User: Here are the sequences.
Target, a Natronococcus transcriptional regulator (possibly just one domain): MIDNRTDLSGSLSADEAFELLSDGNRRELLLALLDRDLRVGTDPQLSVDTIVESGNRESELCLYHAHLPKLESVAVIDWQRERDEIRTGRRFDELRPLLELLRDHPDAVPGEFS
Starting binder, a nanobody: QVQLVESGGGLVQAGGSLRLSCAASGRTDYAFAMGWFRQAPGKEREIVGAIRIYSGTTYYADSVRGRVTISRDYAQNTVYLQMNSLKPEDTAVYYCAANNNFLSSGIKDQKKYQYWGQGTQVTVSS

Here is the predicted structure of the unmutated complex.
Amino acid sequence: MIDNRTDLSGSLSADEAFELLSDGNRRELLLALLDRDLRVGTDPQLSVDTIVESGNRESELCLYHAHLPKLESVAVIDWQRERDEIRTGRRFDELRPLLELLRDHPDAVPGEFS
Amino acid sequence: QVQLVESGGGLVQAGGSLRLSCAASGRTDYAFAMGWFRQAPGKEREIVGAIRIYSGTTYYADSVRGRVTISRDYAQNTVYLQMNSLKPEDTAVYYCAANNNFLSSGIKDQKKYQYWGQGTQVTVSS
């Protein structure tokens, strides 16, 4: 039996949302997932081994050990380790309006690559 | 496989403006960064700037600071390099390149870019 009276907030707090978006790698990953969702429709996915292909071990370690676990822990992604794929999680739509704002206003985000 | 085709090069007078385009086709959903590079005669190829494809975050080399803008058209899989206040020193073949590595820290390193266009000539006359 599914309980329809789960978490009344239903949404990430502003602090949680901005913390998830505080890292450029996480922003790029989430925006890539948003783009796949818009292009594919239901069940968008990214193959993790494809996006870290060839020899950037530092980026690979950060992705697998920091970024993916963090996003998974708040259910904004669904990380399917057997196929090494990530998909939108059950709370992805809570973050979607902010992601769309970032996509539409890239000049509002200060800074360049560091 | 990503195929990149530059366009928009040509002859322009000093102080003028030019917009280069880089049209991407093929497996473009795996390109996470695109860079603009240039090579003047007798010089090594150097970065002009780069853009993260999905976030739109940009980087610009000091030599072009304040004079160039990189942007992306999501609908057309095209990246632009708008160049203003052009100088004769900007004369070069300009290349676009794509990096399919997730958020590489080496965006200035041309070895990190796997796909390259054929280049378009920009000539700035005095």
Where do they meet?

Model: The binder's CDR1 and CDR2 loops face the target's helical stretch around E28, L31, A32 and R36, while CDR1 and CDR3 flank its I51. CDR2 and CDR3 also reach the target's tail around F113. Numbering is sequential along each chain, not an antibody scheme. All structures and binding effects here are computed, not measured. Each trial alters the current lead, the best binder so far.

User: Does the replacement F32N, in CDR1, strengthen binding over the starting design?

Model: No, predicted binding weakens. F32 rests against the target's A32 and I51, while asparagine finds no lasting partner, and CDR2 loses backbone hydrogen bonds to the target's E28. This nonpolar patch probably needs a hydrophobic cover.

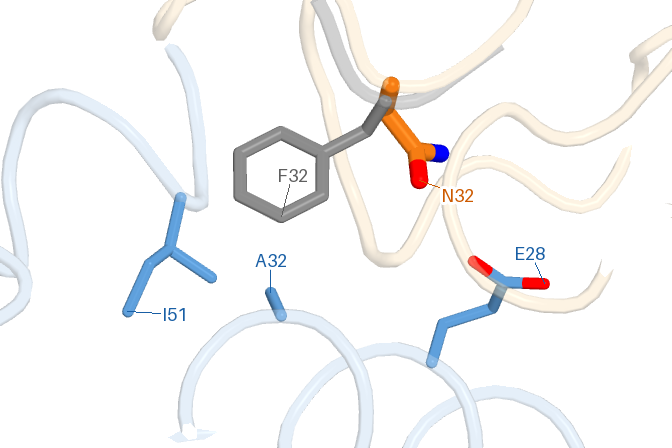
F32N near the target's E28, A32 and I51, with the old side chain gray, the new one orange and target residues blue. Throughout, dashed lines are the polar contacts of just the one model drawn; only those that persist from model to model count as bonds in the text.

User: What is the expected effect of Y54W, in CDR2?

Model: It is expected to diminish binding. Y54 lies across the target's E28, L31, A32 and D35, its backbone hydrogen-bonding to E28. Tryptophan keeps the others but loses E28, so the larger ring may displace the loop.

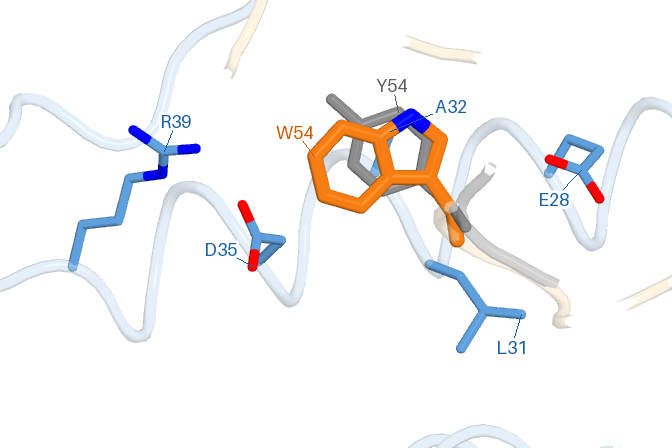
Y54W beside the target's E28, L31, A32 and D35.

User: Would you keep or drop S55Y, next door?

Model: Drop it; predicted binding suffers. S55 hydrogen-bonds to the target's E28 through both backbone and hydroxyl. Tyrosine gives that up to lean on the target's L31, and the binder's R52 gains a salt bridge to E28 without making up the loss. A small hydrogen-bond donor seems to suit this carboxylate better.

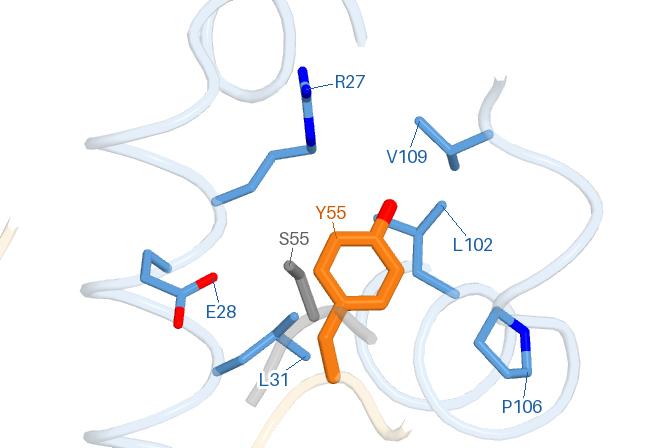
S55Y near the target's E28, L31 and P106.

User: Does Y54A give stronger binding?

Model: No, modelled binding weakens. Alanine still meets the target's L31 and A32 but misses D35, and the backbone bonds from binder positions 53 to 55 to the target's E28 disappear. The tyrosine ring may help seat the whole loop.

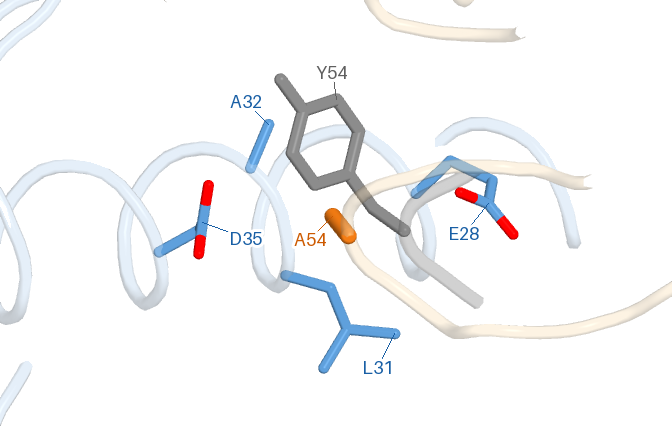
Y54A beside the target's E28, L31, A32 and D35.

User: What should I expect from D29I, R52K and S55N together?

Model: They are expected to diminish binding greatly. In the current lead, D29 forms a salt bridge with the target's R36, R52 lies against its E28 and F113, and S55 bonds to its E28. The variant cannot be placed reliably, and no single replacement can be blamed.

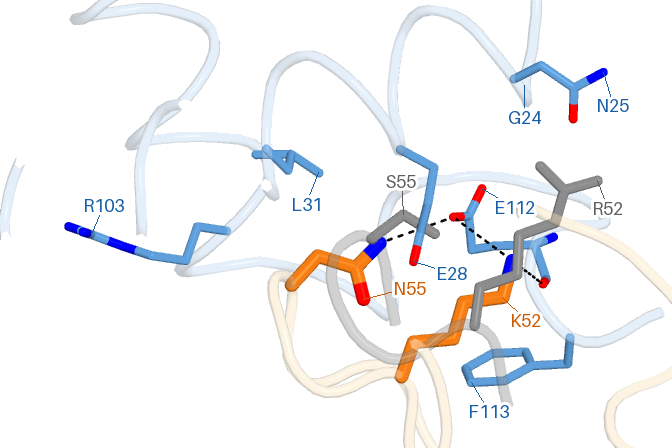
R52K and S55N near the target's N25, E28 and F113.

User: Would you keep or drop T57S in CDR2 with N101S and F102I in CDR3?

Model: Keep them; predicted binding improves, making this the current lead. S57 settles against the target's F113 and S101 against its E53, which the old side chains only brushed. I102 retains the phenylalanine's contacts with the target's N25, L29 and I51, loses L63, and adds a backbone-to-backbone hydrogen bond with I51. Smaller side chains may let the loops approach more closely, though the credit belongs to the set.

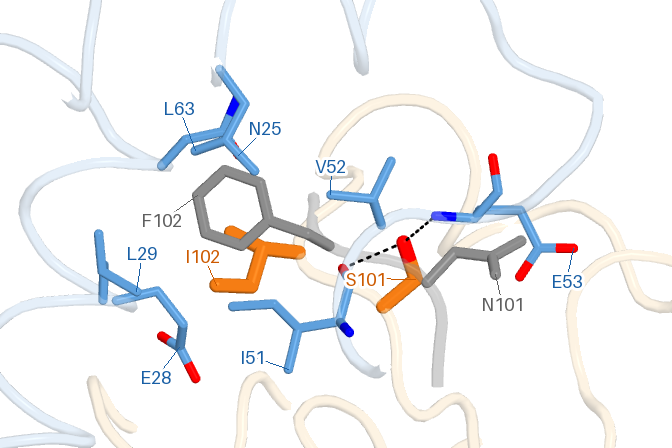
F102I and N101S near the target's N25, L29, I51 and E53.

User: Does S57A improve on that?

Model: No; predicted binding roughly matches the current lead, so S57 stays. Alanine touches the target's F113 as serine does, suggesting the hydroxyl adds little in this design.

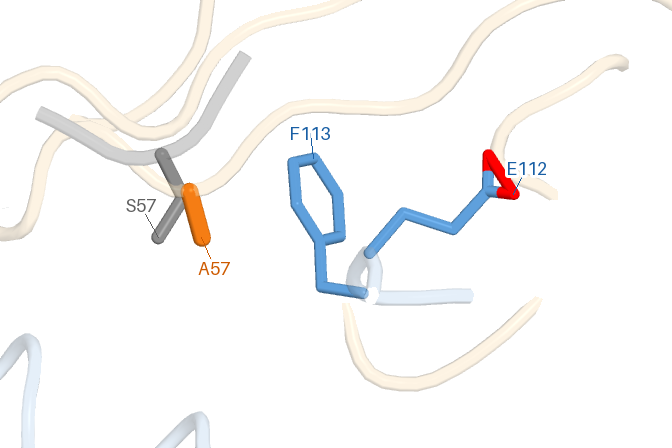
S57A beside the target's E112 and F113.

User: What is the expected effect of I102R?

Model: It is expected to diminish binding sharply. Arginine loses isoleucine's contacts with the target's N25 and L29 and its backbone bond to I51, which it now only grazes. A long, charged side chain probably cannot settle into this largely hydrophobic spot.

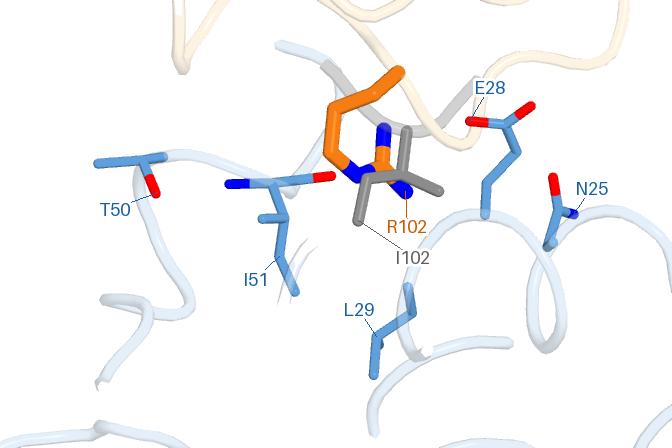
I102R near the target's N25, L29 and I51.

User: Would you keep or drop Y54W on the current lead?

Model: Drop it; predicted binding suffers badly. This time tryptophan preserves tyrosine's contacts, so those don't explain the fall. Elsewhere, the binder's I53 loses its backbone bond to the target's E28, and Y30 lets go of the target's S47 and I51. The extra bulk may shift neighboring loops.

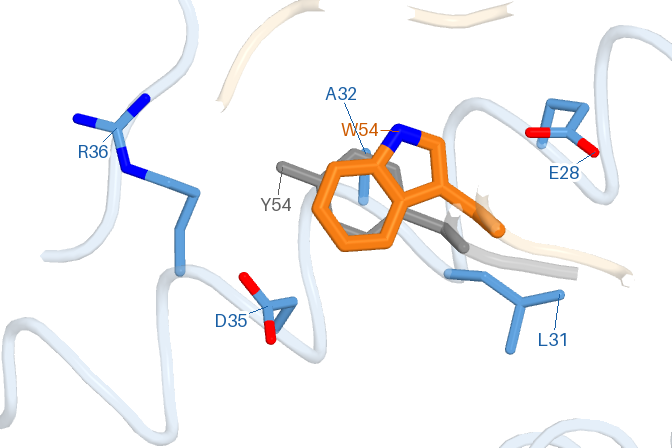
Y54W beside the target's E28, L31, A32 and D35.

User: Does R52I, in CDR2, strengthen binding?

Model: No, modelled binding weakens greatly. Isoleucine touches the target's E28 and F113 as arginine does, but CDR1 loses contacts with the target's R36, S47 and I51. The local packing offers no explanation; plausibly, a positive charge matters near the target's acidic E28 and E112.

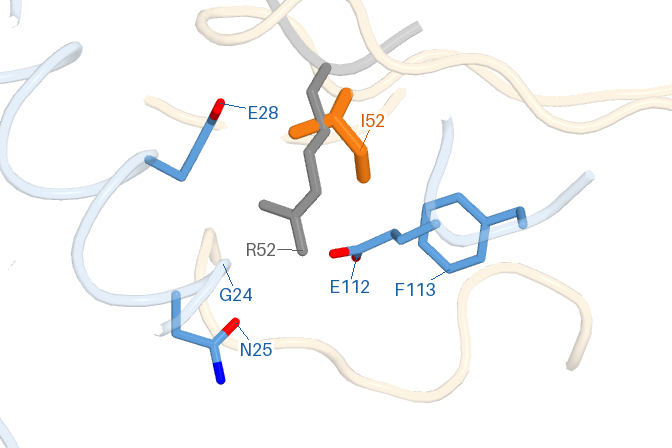
R52I near the target's E28, E112 and F113.

User: What should I expect from Y54N?

Model: It is expected to diminish binding severely. Asparagine reaches the target's L31 and A32 but loses E28 and D35, and the binder's I53 again loses its bond to E28. A short amide seems unable to substitute for a broad ring against this helix.

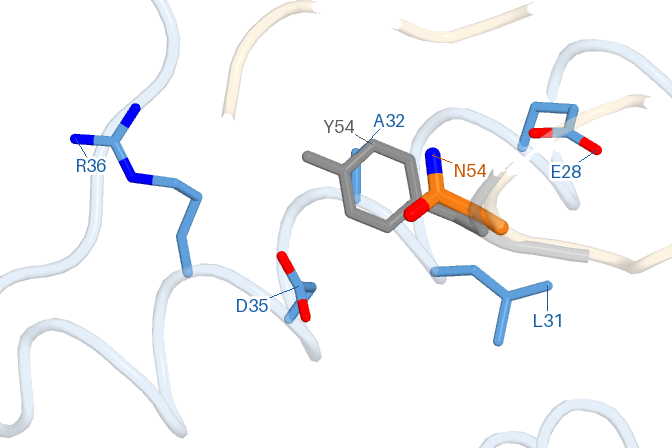
Y54N beside the target's E28, L31, A32 and D35.

User: Would you keep or drop F32V, R52Y and K112T together?

Model: Drop them; predicted binding suffers heavily. They remove the ring against the target's A32 and I51, the arginine beside its E28, and the CDR3 lysine against its E53. Losing both hydrophobic cover and positive charge could be responsible, but no trustworthy bound arrangement emerges and the effects cannot be separated.

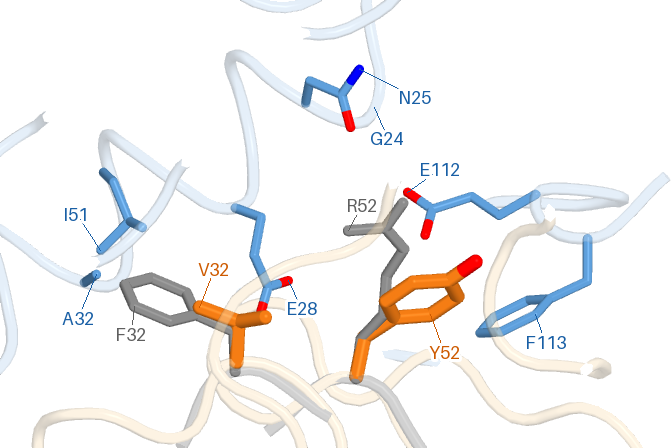
R52Y and F32V, laid onto the earlier design's pose, near the target's E28, A32, I51 and F113.

User: Does Q114K, in CDR3, give stronger binding?

Model: Yes, stronger binding is predicted, and this becomes the current lead. Glutamine only skims the target's E53, and lysine has no persistent partner, although the binder's R52 gains contact with the target's E112. Direct contacts don't account for the gain; added positive charge near an acidic surface is one possibility.

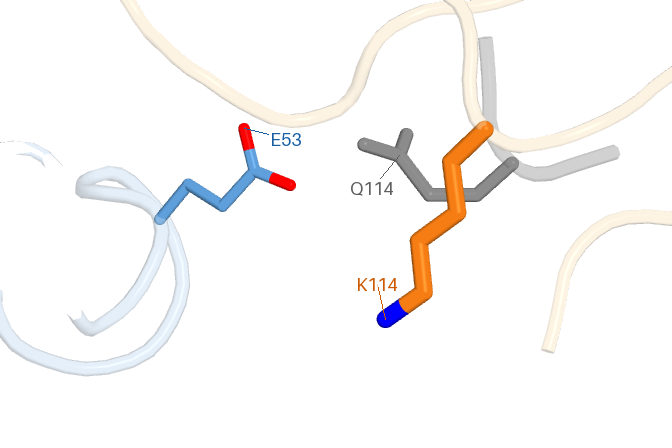
Q114K near the target's E53.

User: What is the expected effect of F32N on this lead?

Model: It is expected to diminish binding. Asparagine now hydrogen-bonds to the target's E28, but abandons A32 and I51, and the binder's D29 loses contacts with the target's R36. The new polar bond apparently does not repay the lost hydrophobic packing.

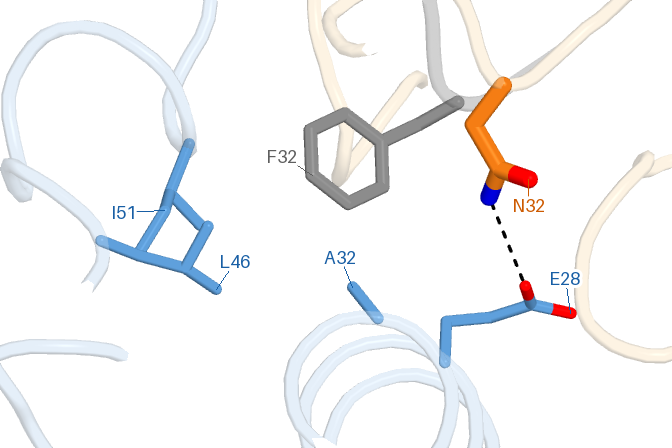
F32N near the target's E28, A32 and I51.

User: Would you keep or drop Y54L?

Model: Drop it; predicted binding suffers. Leucine covers the target's L31, A32 and D35 but loses both the packing and the backbone bond with E28. Hydrophobicity alone seems insufficient, which points to tyrosine's particular shape.

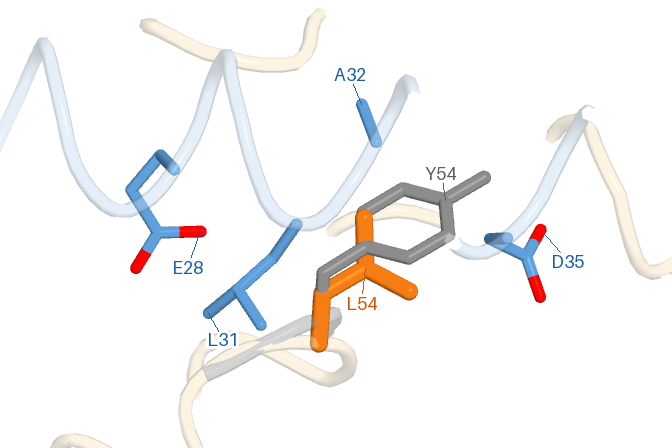
Y54L beside the target's E28, L31, A32 and D35.

User: Does L103H, in CDR3, strengthen binding?

Model: Yes, modelled binding is stronger, and this is now the current lead. Leucine rests only on the target's S59. Histidine also nestles against the target's V52, E53 and L63, and hydrogen-bonds to the backbone of its E53 and S59. A ring that can both pack and form hydrogen bonds likely suits this partly polar niche. The binder's Y30 also gains contact with the target's L46 and S47.

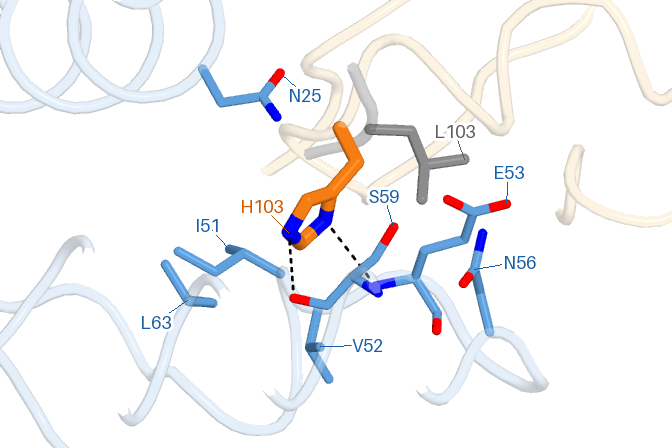
L103H among the target's V52, E53, S59 and L63.

User: What should I expect from F32D?

Model: It is expected to diminish binding greatly. F32 now sits against the target's A32, L46 and I51, while aspartate leaves them and only grazes the target's E28. A negative charge is probably ill suited both to the nonpolar patch and to the nearby glutamate.

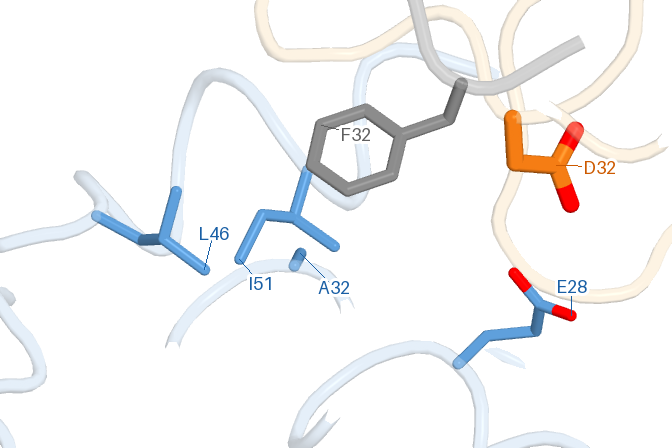
F32D near the target's E28, A32, L46 and I51.

User: Would you keep or drop the uncharged F32N here?

Model: Drop it; predicted binding suffers badly. Asparagine likewise vacates the target's A32, L46 and I51, and the binder's D29 loses its backbone bond to the target's R36. Since a neutral side chain also does poorly, the missing hydrophobic ring looks like the main cost.

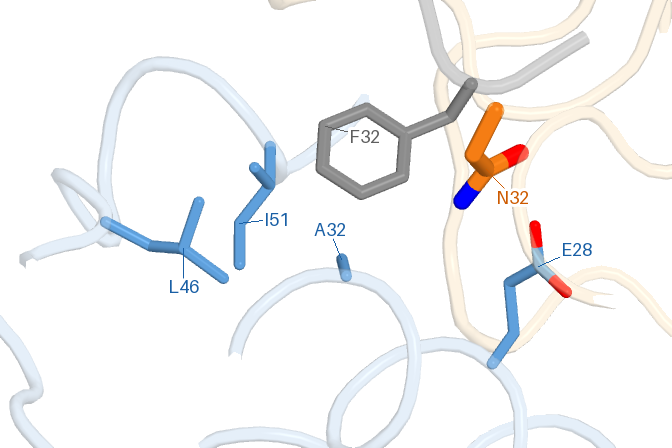
F32N near the target's E28, A32, L46 and I51.

User: Do Y30S, R52N and S57T together give stronger binding?

Model: No, predicted binding weakens greatly. In the current lead, Y30 spreads over the target's L46, S47, T50 and I51, R52 forms salt bridges with its E28 and E112, and S57 hydrogen-bonds to that E112. The variant has no dependable placement. Losing the ring and the charge could both hurt, but their shares are unknown.

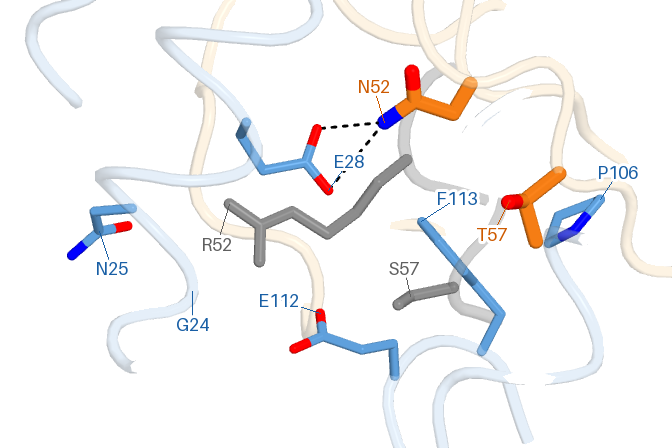
R52N and S57T near the target's N25, E28, E112 and F113.

User: Which design is best overall?

Model: The one carrying T57S, N101S, F102I, L103H and Q114K. It is predicted to bind far better than the starting design, with a confidently modelled interface.
Its sequence: QVQLVESGGGLVQAGGSLRLSCAASGRTDYAFAMGWFRQAPGKEREIVGAIRIYSGSTYYADSVRGRVTISRDYAQNTVYLQMNSLKPEDTAVYYCAANNSIHSSGIKDQKKYKYWGQGTQVTVSS

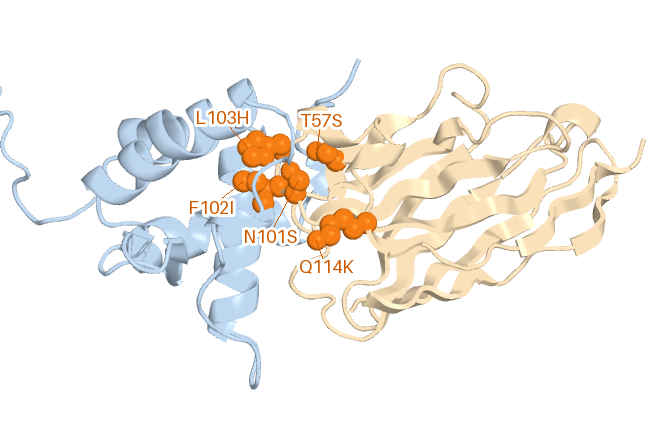
The final complex, with the target pale blue, the binder pale orange and side chains that differ from the start as orange spheres.

User: What does this target want from a binder?

Model: The predictions favor hydrophobic cover over the target's A32, L46 and I51, supplied by the binder's F32, with Y30 and I102 also gathered around I51. In CDR2 they favor tyrosine at 54 across the target's helix, a small serine at 55, and backbone hydrogen bonds from positions 53 to 55 to the target's E28.

Positive side chains appear to suit the target's acidic residues: the binder's R52 pairs with the target's E28 and E112, and its K112 with the target's E53. Lysine is also favored at binder position 114, without a steady contact. The binder's D29 supplies the opposite charge for the target's R36, though neither D29 nor K112 is tested alone. In CDR3, histidine at 103 is favored for combining packing with bonds to the target's backbone, while binder position 57 tolerates serine or alanine where they are compared.

The predictions argue against asparagine or aspartate at binder position 32, isoleucine at 52, tyrosine at 55, arginine at 102, and every substitute tried for Y54, whether larger or smaller.